User: What is the target?

Advisor: It is an iron-sulfur cluster assembly accessory protein from Nitrospirota, or possibly one domain of it.

User: The binder is an antibody Fv, numbered sequentially along each chain.

Target: MDATTTYPVVLTGNAIKEVKRIMSDNKIAGGGLRIGVTGGGCAGFTYTLNFDNEVRSDDQTYEVEGIKVIIDMKSALYLHGTTVDYTSGLTGGGFRFINPQAKGSCGCGSSFTA

Starting design: VH: EVQLQQSGPELVKPGASVKISCKASGYIFRFYPMHWVKQSHGKSLEWVGYTALLIVQAGYNQKFKSKATLTLDNSSRTAYMELRSLTSEDSAVYYCVRGNDFLESYKEYYWGQGTTLTVSS VL: DIKMTQSPSSMYASLGERVTITCKASQGISSYLSWFQQKPGKSPKTLIYRASKLEDGVPSRFSGSGSGQDYSLTISSLEYEDMGIYYCLQYDDIPWTFGAGTKLELK

Predicted complex (target, then binder):
Amino acid sequence: MDATTTYPVVLTGNAIKEVKRIMSDNKIAGGGLRIGVTGGGCAGFTYTLNFDNEVRSDDQTYEVEGIKVIIDMKSALYLHGTTVDYTSGLTGGGFRFINPQAKGSCGCGSSFTA
Amino acid sequence: EVQLQQSGPELVKPGASVKISCKASGYIFRFYPMHWVKQSHGKSLEWVGYTALLIVQAGYNQKFKSKATLTLDNSSRTAYMELRSLTSEDSAVYYCVRGNDFLESYKEYYWGQGTTLTVSS
Amino acid sequence: DIKMTQSPSSMYASLGERVTITCKASQGISSYLSWFQQKPGKSPKTLIYRASKLEDGVPSRFSGSGSGQDYSLTISSLEYEDMGIYYCLQYDDIPWTFGAGTKLELK
């Protein structure tokens, strides 16, 4: 686990490239990439990924190769150590979350799922 | 303009399977998850699950995990729900519902017109 | 699962009346609540999102309020076209969960 740079979530080179491509294709000039989780309980957690123009006072922000990343304080706890990757090869490809907490995490007796 | 066009009504026998489709237009399909909702004859609605392409993930309501399989086909911009081992309790109207988008936060959940499934012996 | 308790289950009201429908969540849902209307034989139509935000094209007589666990939909002056069933939906957490509905009938 490499957390010495205080980045709770790491973007791979492939993920960075795809985020930049989406920003260019959709003419997104500002804002940041919000990364989070929603859900919990018995249904498990779901990852979220969207662009956001707002940064709230309780958000953690940092920059990765020109991409501003925004993570709320609650999400940062659940996402610590997570890598976001992008794989192509299907129709359009997709982002994947690799979270070392996902195998053993339990919010109310249920498993953390991706 | 956003449109979700679902496949037509189905009348099937118990034990069979059915595949309901939801064809989307008017938005960038891969940026939005697709949710499915069951409405039993004037009863409360039940969330079946969702699938997403942009984040490679899916989620199911535990109640439907052994009943339903949800898929997306980006090339045809169509979402599918397959229901298997049908019983009369599966008779309902099923809706596809477009989730929140990658480009904007939680603004609007758009509903398809519904697909009526009747399971009768 | 977040339980949504909606009340009343049905009601009669006269044209021009103020109507209020409530939903209580079993835990805080951070205003991730939607209200939608369903008329017989029709698909649901979203009225309110984020607890209080009016969907485009929805008449201003509709409003939503609440926070935490307690939410309300208000119709300030009931019109004939408002007849139907109203539902709340929480989308803070999966599974999405719904209120049982409120059937609104005109006197």
């Amino acid at each position: 686990m490499d957390a010495t740079t205080t980045y709770p979530v790491v973007l791979t080179g492939n993920a960075i490239k795809e985020v930049k491509r989406i920003m260019s294709d959709n003419k997104i000039a500002g804002g940041g990439l919000r990364i989070g989780v929603t859900g919990g309980g018995c249904a498990g957690f779901t990852y979220t990924l969207n662009f956001d123009n707002e940064v709230r006072s309780d958000d953690q922000t940092y920059e990765v190769e020109g991409i501003k990343v925004i993570i709320d304080m609650k999400s940062a706890l659940y996402l610590h150590g997570t890598t976001v990757d992008y794989t192509s090869g299907l129709t359009g490809g997709g982002f994947r979350f690799i979270n070392p907490q996902a195998k053993g995490s339990c919010g109310c007796g249920s498993s953390f799922t991706a | 303009e956003v449109q979700l066009q679902q496949s037509g009504p189905e009348l099937v026998k118990p034990g069979a399977s059915v595949k309901i489709s939801c064809k989307a237009s008017g938005y960038i399909f891969r940026f939005y998850p697709m949710h499915w909702v069951k409405q039993s004859h004037g009863k409360s609605l039940e969330w079946v699950g969702y699938t997403a392409l942009l984040i490679v993930q899916a989620g199911y309501n535990q109640k439907f995990k052994s009943k339903a399989t949800l898929t997306l086909d980006n090339s045809s911009r169509t979402a599918y729900m397959e229901l298997r081992s049908l019983t009369s309790e599966d008779s309902a109207v099923y809706y596809c519902v477009r989730g929140n988008d990658f480009l904007e936060s939680y603004k609007e959940y758009y509903w398809g017109q519904g697909t009526t499934l009747t399971v009768s012996s | 699962d977040i339980k949504m308790t909606q009340s009343p289950s049905s009601m009669y009201a006269s044209l021009g009346e103020r109507v209020t429908i409530t939903c209580k969540a079993s835990q805080g849902i951070s205003s991730y609540l939607s209200w939608f209307q369903q008329k017989p034989g029709k698909s649901p139509k979203t009225l309110i999102y984020r607890a209080s935000k009016l969907e485009d094209g929805v008449p201003s007589r509709f409003s939503g309020s609440g926070s935490g666990q307690d939410y309300s939909l208000t119709i300030s002056s009931l019109e004939y076209e408002d007849m139907g069933i109203y539902y709340c939906l929480q989308y803070d957490d999966i599974p999405w969960t719904f209120g049982a509905g409120t059937k609104l009938e005109l006197k």

Where is the site?

Advisor: It spans the target's strands at Phe45 to Phe51 and Gly94 to Phe97, a helix carrying Ile22 and Asn26, and nearby loops. Every structure and outcome here is computed, and none has been checked by experiment. Each trial is compared with the parent, the best design so far.

User: The first trial combines VH Tyr50 to Gly, VH Phe102 to Val and VL Ile94 to Val. What happens?

Advisor: The variant is predicted to bind far worse, with no reliable pose. In the parent, Phe102 of CDR-H3 lies against target Ile22, Leu33, Leu49, Asn50 and Phe51, and pairs backbones with Phe51. The other two residues only graze the target. Valine may be too small for that largely hydrophobic patch, but no single mutation can be blamed.

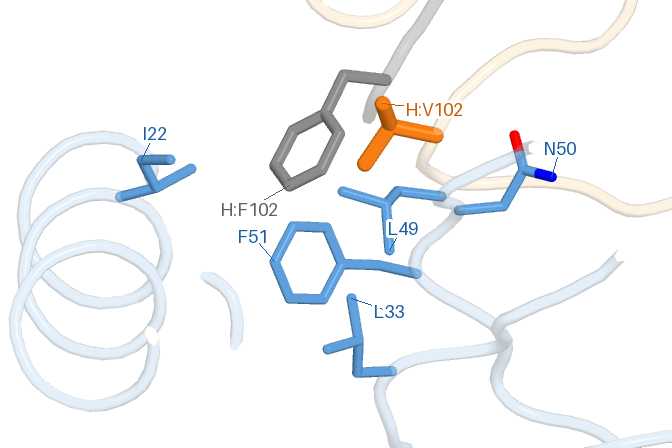
VH Phe102 to Val near target Ile22, Leu33, Leu49, Asn50 and Phe51, with the old side chain gray, the new one orange and target residues blue. These views use one predicted model apiece and draw its polar contacts as dashes; the description keeps to bonds found in a majority of the models.

User: What about VH Phe31 to Asn?

Advisor: It is far less likely to bind, by the model, and has no dependable placement. Phe31 in CDR-H1 rests on target Ile22, and a small polar amide is probably a poor substitute for a ring against that greasy side chain.

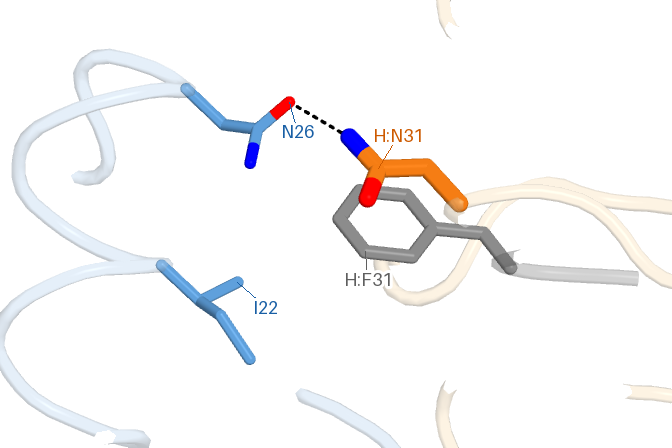
VH Phe31 to Asn beside target Ile22 and Asn26.

User: And VH Leu53 to Gln?

Advisor: This ranks far lower, leaving the pose uncertain. Leu53 in CDR-H2 only brushes target Gly93 and Gly94, so its contacts do not explain the result. It may help shape its own loop.

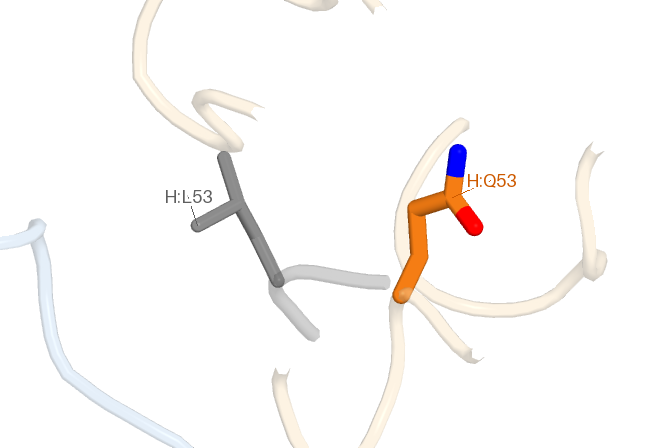
VH Leu53 to Gln, with no target residue close enough to be drawn.

User: How does VH Glu104 to Thr fare?

Advisor: It is expected to enhance affinity and becomes the parent. Glu104 in CDR-H3 has no lasting target contact, whereas Thr104 hydrogen-bonds through its backbone to target Asn50. Removing a negative charge may let the loop settle near the target's acidic Asp52.

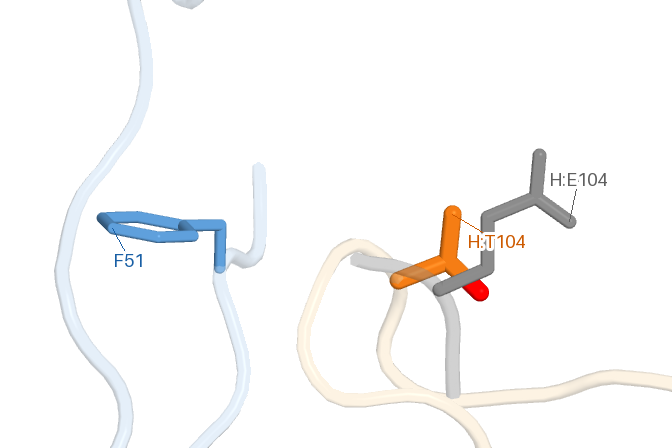
VH Glu104 to Thr near target Phe51.

User: What if that position changes again, VH Thr104 to Lys?

Advisor: Predicted binding is about the same, so Thr stays. Lysine keeps the backbone bond to target Asn50. With two such different side chains serving equally, the earlier gain plausibly comes from losing glutamate.

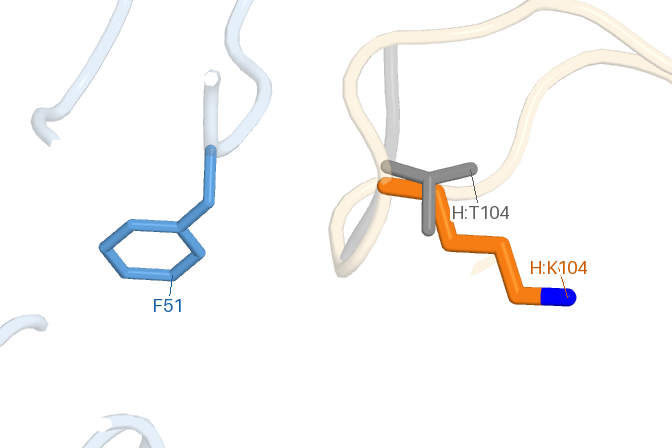
VH Thr104 to Lys near target Phe51.

User: What does VH Ile28 to Pro do?

Advisor: It ranks about level with the parent and is not kept. A glancing contact from CDR-H1 to target Asn26 disappears, while VH Arg30 gains a hydrogen bond to target Tyr86. Position 28 seems peripheral.

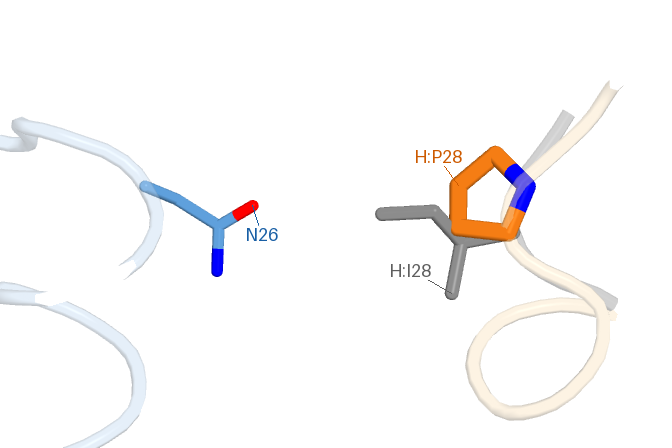
VH Ile28 to Pro beside target Asn26.

User: Next come VH Val56 to Tyr, VH Leu103 to Phe and VL Asp93 to Gly, together.

Advisor: The combination is expected to reduce affinity sharply. In CDR-H2, Tyr56 bonds to the backbone of target Gly94 but lacks valine's backbone pairing with Phe95. In CDR-H3, Phe103 keeps target Phe51 and trades Asn26 for Ile22, while VH Phe102 loses its packing against Ile22, Leu33 and Phe51. In CDR-L3, Gly93 gives up aspartate's hold on target Gly39.

A new salt bridge from VL Arg50 to target Glu54 does not compensate. The added rings may crowd out existing contacts, though the effects cannot be separated.

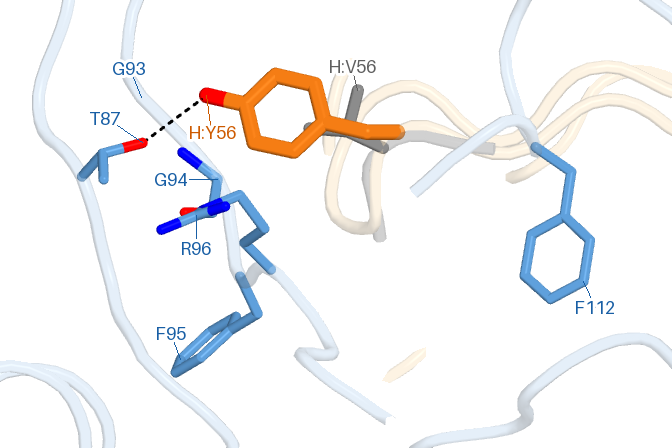
VH Val56 to Tyr among target Gly94, Phe95, Arg96 and Phe112.

User: What about VH Arg30 to Asn?

Advisor: The prediction is for much worse binding, with no trustworthy pose. Arg30 in CDR-H1 forms a salt bridge with target Glu18, which short, neutral asparagine cannot reproduce. That loss is a likely cause.

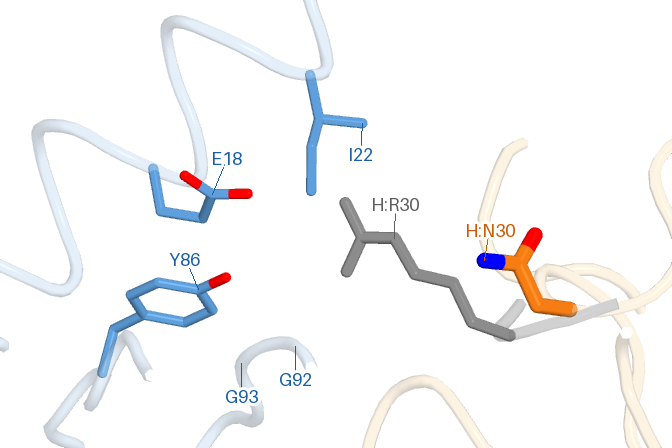
VH Arg30 to Asn near target Glu18, Ile22 and Tyr86.

User: And VH Gln57 to Ala?

Advisor: By the model, it is much less likely to bind, and its placement is unresolved. Gln57 in CDR-H2 lies against target Tyr47 and hydrogen-bonds to its backbone. Alanine has neither the reach nor the amide, so it probably forfeits both interactions.

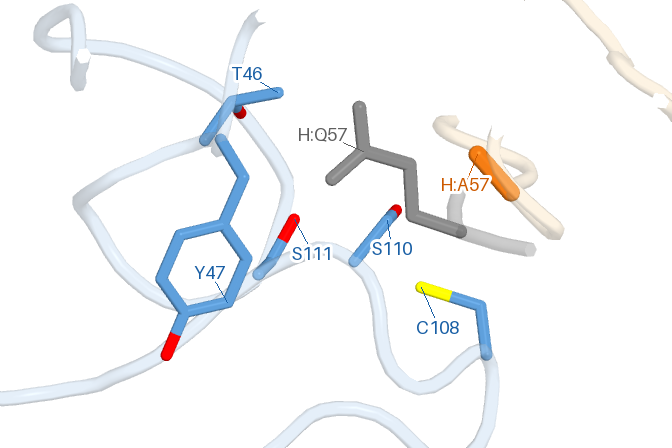
VH Gln57 to Ala near target Thr46 and Tyr47.

User: Suppose VH Gln57 to Ile comes with VH Ser105 to His and VL Asp93 to Leu.

Advisor: That set ranks far lower, without a credible pose. The parent's side-chain bonds from Gln57 to target Tyr47 and from Asp93 to target Gly39 are impossible for hydrocarbon replacements. Histidine also adds bulk where Ser105 in CDR-H3 meets target Asp52. Any of these could contribute.

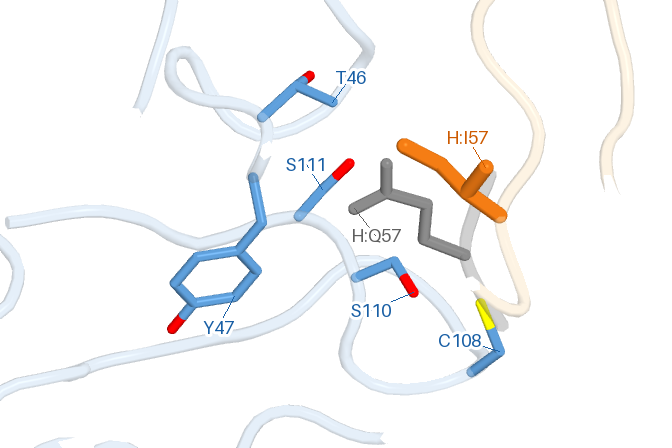
VH Gln57 to Ile near target Thr46 and Tyr47.

User: How does VH Leu53 to Phe compare?

Advisor: It is predicted to bind worse, though the drop is smaller than with glutamine. The ring lies against target Gly92, where leucine only skims Gly93 and Gly94, so added contact is no guarantee of a gain. Both results suggest a preference for a nonpolar side chain of leucine's size and shape.

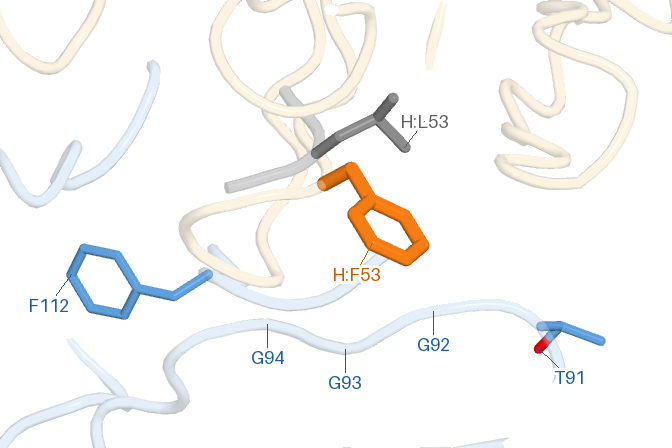
VH Leu53 to Phe near target Gly92, Gly93 and Gly94.

User: What about VL Asp93 to Ser?

Advisor: Expected affinity is essentially unchanged, and the parent stays. Serine still touches target Gly39 but loses the hydrogen bond to its backbone. That bond therefore looks dispensable, which points suspicion toward the VH mutations in the earlier combinations involving Asp93.

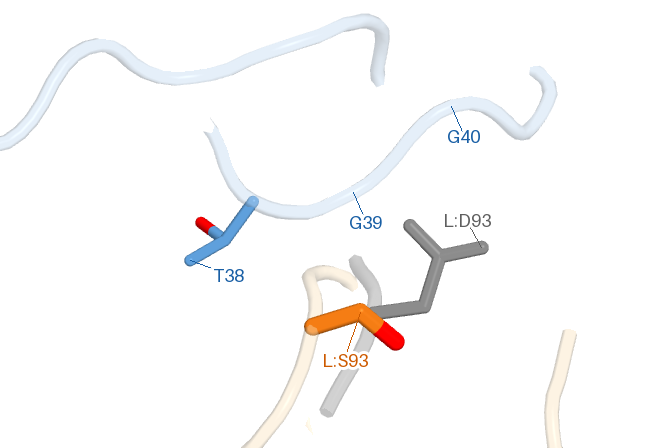
VL Asp93 to Ser beside target Thr38, Gly39 and Gly40.

User: What comes of VH Ile55 to Tyr, Gln57 to Met and Ala58 to His?

Advisor: Together they are expected to reduce affinity greatly, and no convincing pose emerges. All sit in CDR-H2. Ile55 nestles against target Tyr47, Thr48, Leu49 and Phe97, where tyrosine may not fit. Methionine lacks glutamine's amide, and histidine enlarges a residue that just skirts target Gly109 to Phe112. The cause is not isolated, but every variant lacking Gln57 so far ranks far lower.

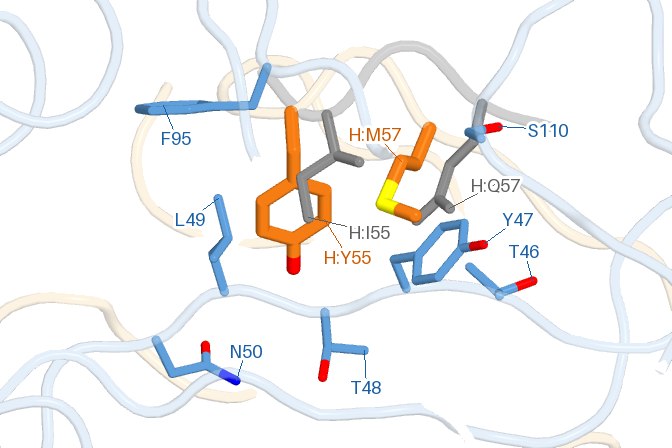
VH Ile55 to Tyr and Gln57 to Met near target Thr46, Tyr47, Thr48, Leu49 and Phe95.

User: And VH Phe31 to Tyr, Leu54 to Phe and Phe102 to Tyr?

Advisor: This variant is predicted to bind better, and all three mutations carry forward into the new parent. The pose shifts. Phe54 in CDR-H2 retains leucine's packing and backbone pairing with target Phe95 and also reaches Ile22 and Leu49. Tyr102 loses its predecessor's close packing and backbone bond, only grazing target Leu49, Asn50 and Phe51. Tyr31 lightly touches target Asn26, while Phe31 in the outgoing parent skims both Asn26 and Ile22.

Phe54 may be taking over part of the hydrophobic patch from position 102, but the credit belongs to the set.

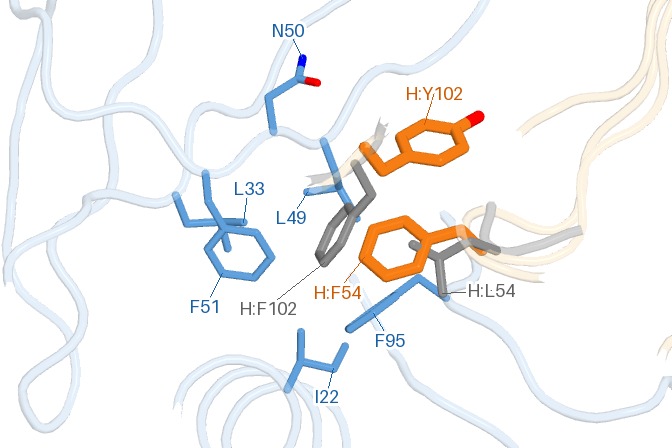
VH Leu54 to Phe and Phe102 to Tyr among target Ile22, Leu33, Leu49, Asn50, Phe51 and Phe95.

User: What does VH Ser105 to Gly do?

Advisor: It is more likely to bind, by the model, and is kept. Ser105 has no persistent target contact in this parent, and glycine only brushes target Asn50. However, the pose shifts again: VH Leu103 gains backbone pairing with target Phe51, and VH Gln57 now rests against target Thr46. Glycine's flexibility may let CDR-H3 line up with the strand.

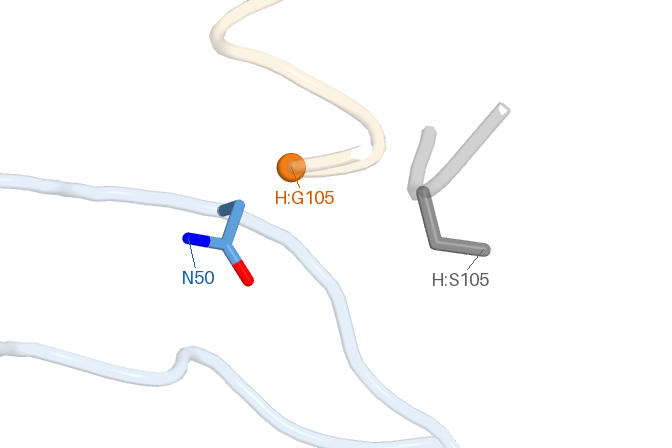
VH Ser105 to Gly near target Asn50.

User: Which design is best overall?

Advisor: The one carrying VH Phe31 to Tyr, Leu54 to Phe, Phe102 to Tyr, Glu104 to Thr and Ser105 to Gly, with VL unchanged. It ranks far higher than the start, and its interface is predicted with confidence.

Final design: VH: EVQLQQSGPELVKPGASVKISCKASGYIFRYYPMHWVKQSHGKSLEWVGYTALFIVQAGYNQKFKSKATLTLDNSSRTAYMELRSLTSEDSAVYYCVRGNDYLTGYKEYYWGQGTTLTVSS VL: DIKMTQSPSSMYASLGERVTITCKASQGISSYLSWFQQKPGKSPKTLIYRASKLEDGVPSRFSGSGSGQDYSLTISSLEYEDMGIYYCLQYDDIPWTFGAGTKLELK

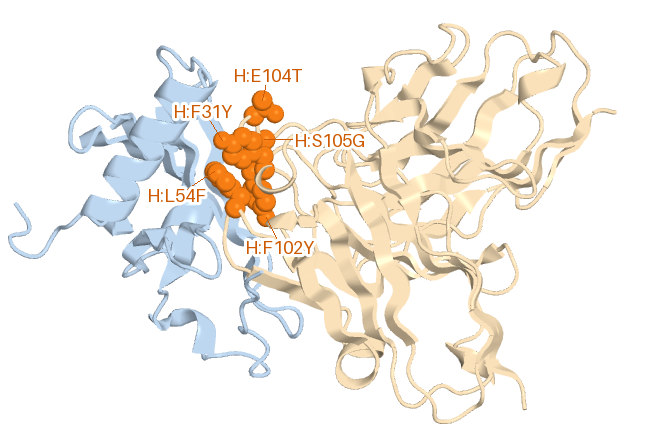
The whole final complex, with the target pale blue, the binder pale orange and side chains that differ from the start as orange spheres.

User: So what does this target want from a binder?

Advisor: The predictions favor an interface carried by VH, especially CDR-H2. Aromatic Phe54 covers target Ile22 and Phe95, while branched, hydrophobic Ile55 fits against Tyr47 to Leu49 and Phe97. Compact Val56 meets target Gly94, Arg96 and Phe112, and joins Phe54 in pairing backbones with Phe95. Gln57 supplies an amide for the backbone of target Tyr47. On the flanks, VH Tyr50 hydrogen-bonds to target Thr46, and framework Tyr60 lies against target Phe112.

In CDR-H3, they favor Leu103 against target Phe51, threonine or lysine at 104, and glycine at 105. In CDR-H1, they favor a ring at 31, where tyrosine ends up hydrogen-bonding to target Asn26. Arginine is preferred to asparagine at VH 30, although the final pose lacks its salt bridge and places it near the like-charged target Arg21.

They disfavor replacing VH Gln57, glutamine or phenylalanine at VH 53, asparagine at VH 31 and glutamate at VH 104. Tyrosine at VH 55 or 56 and valine at VH 102 are also suspect, on evidence from combined mutations only.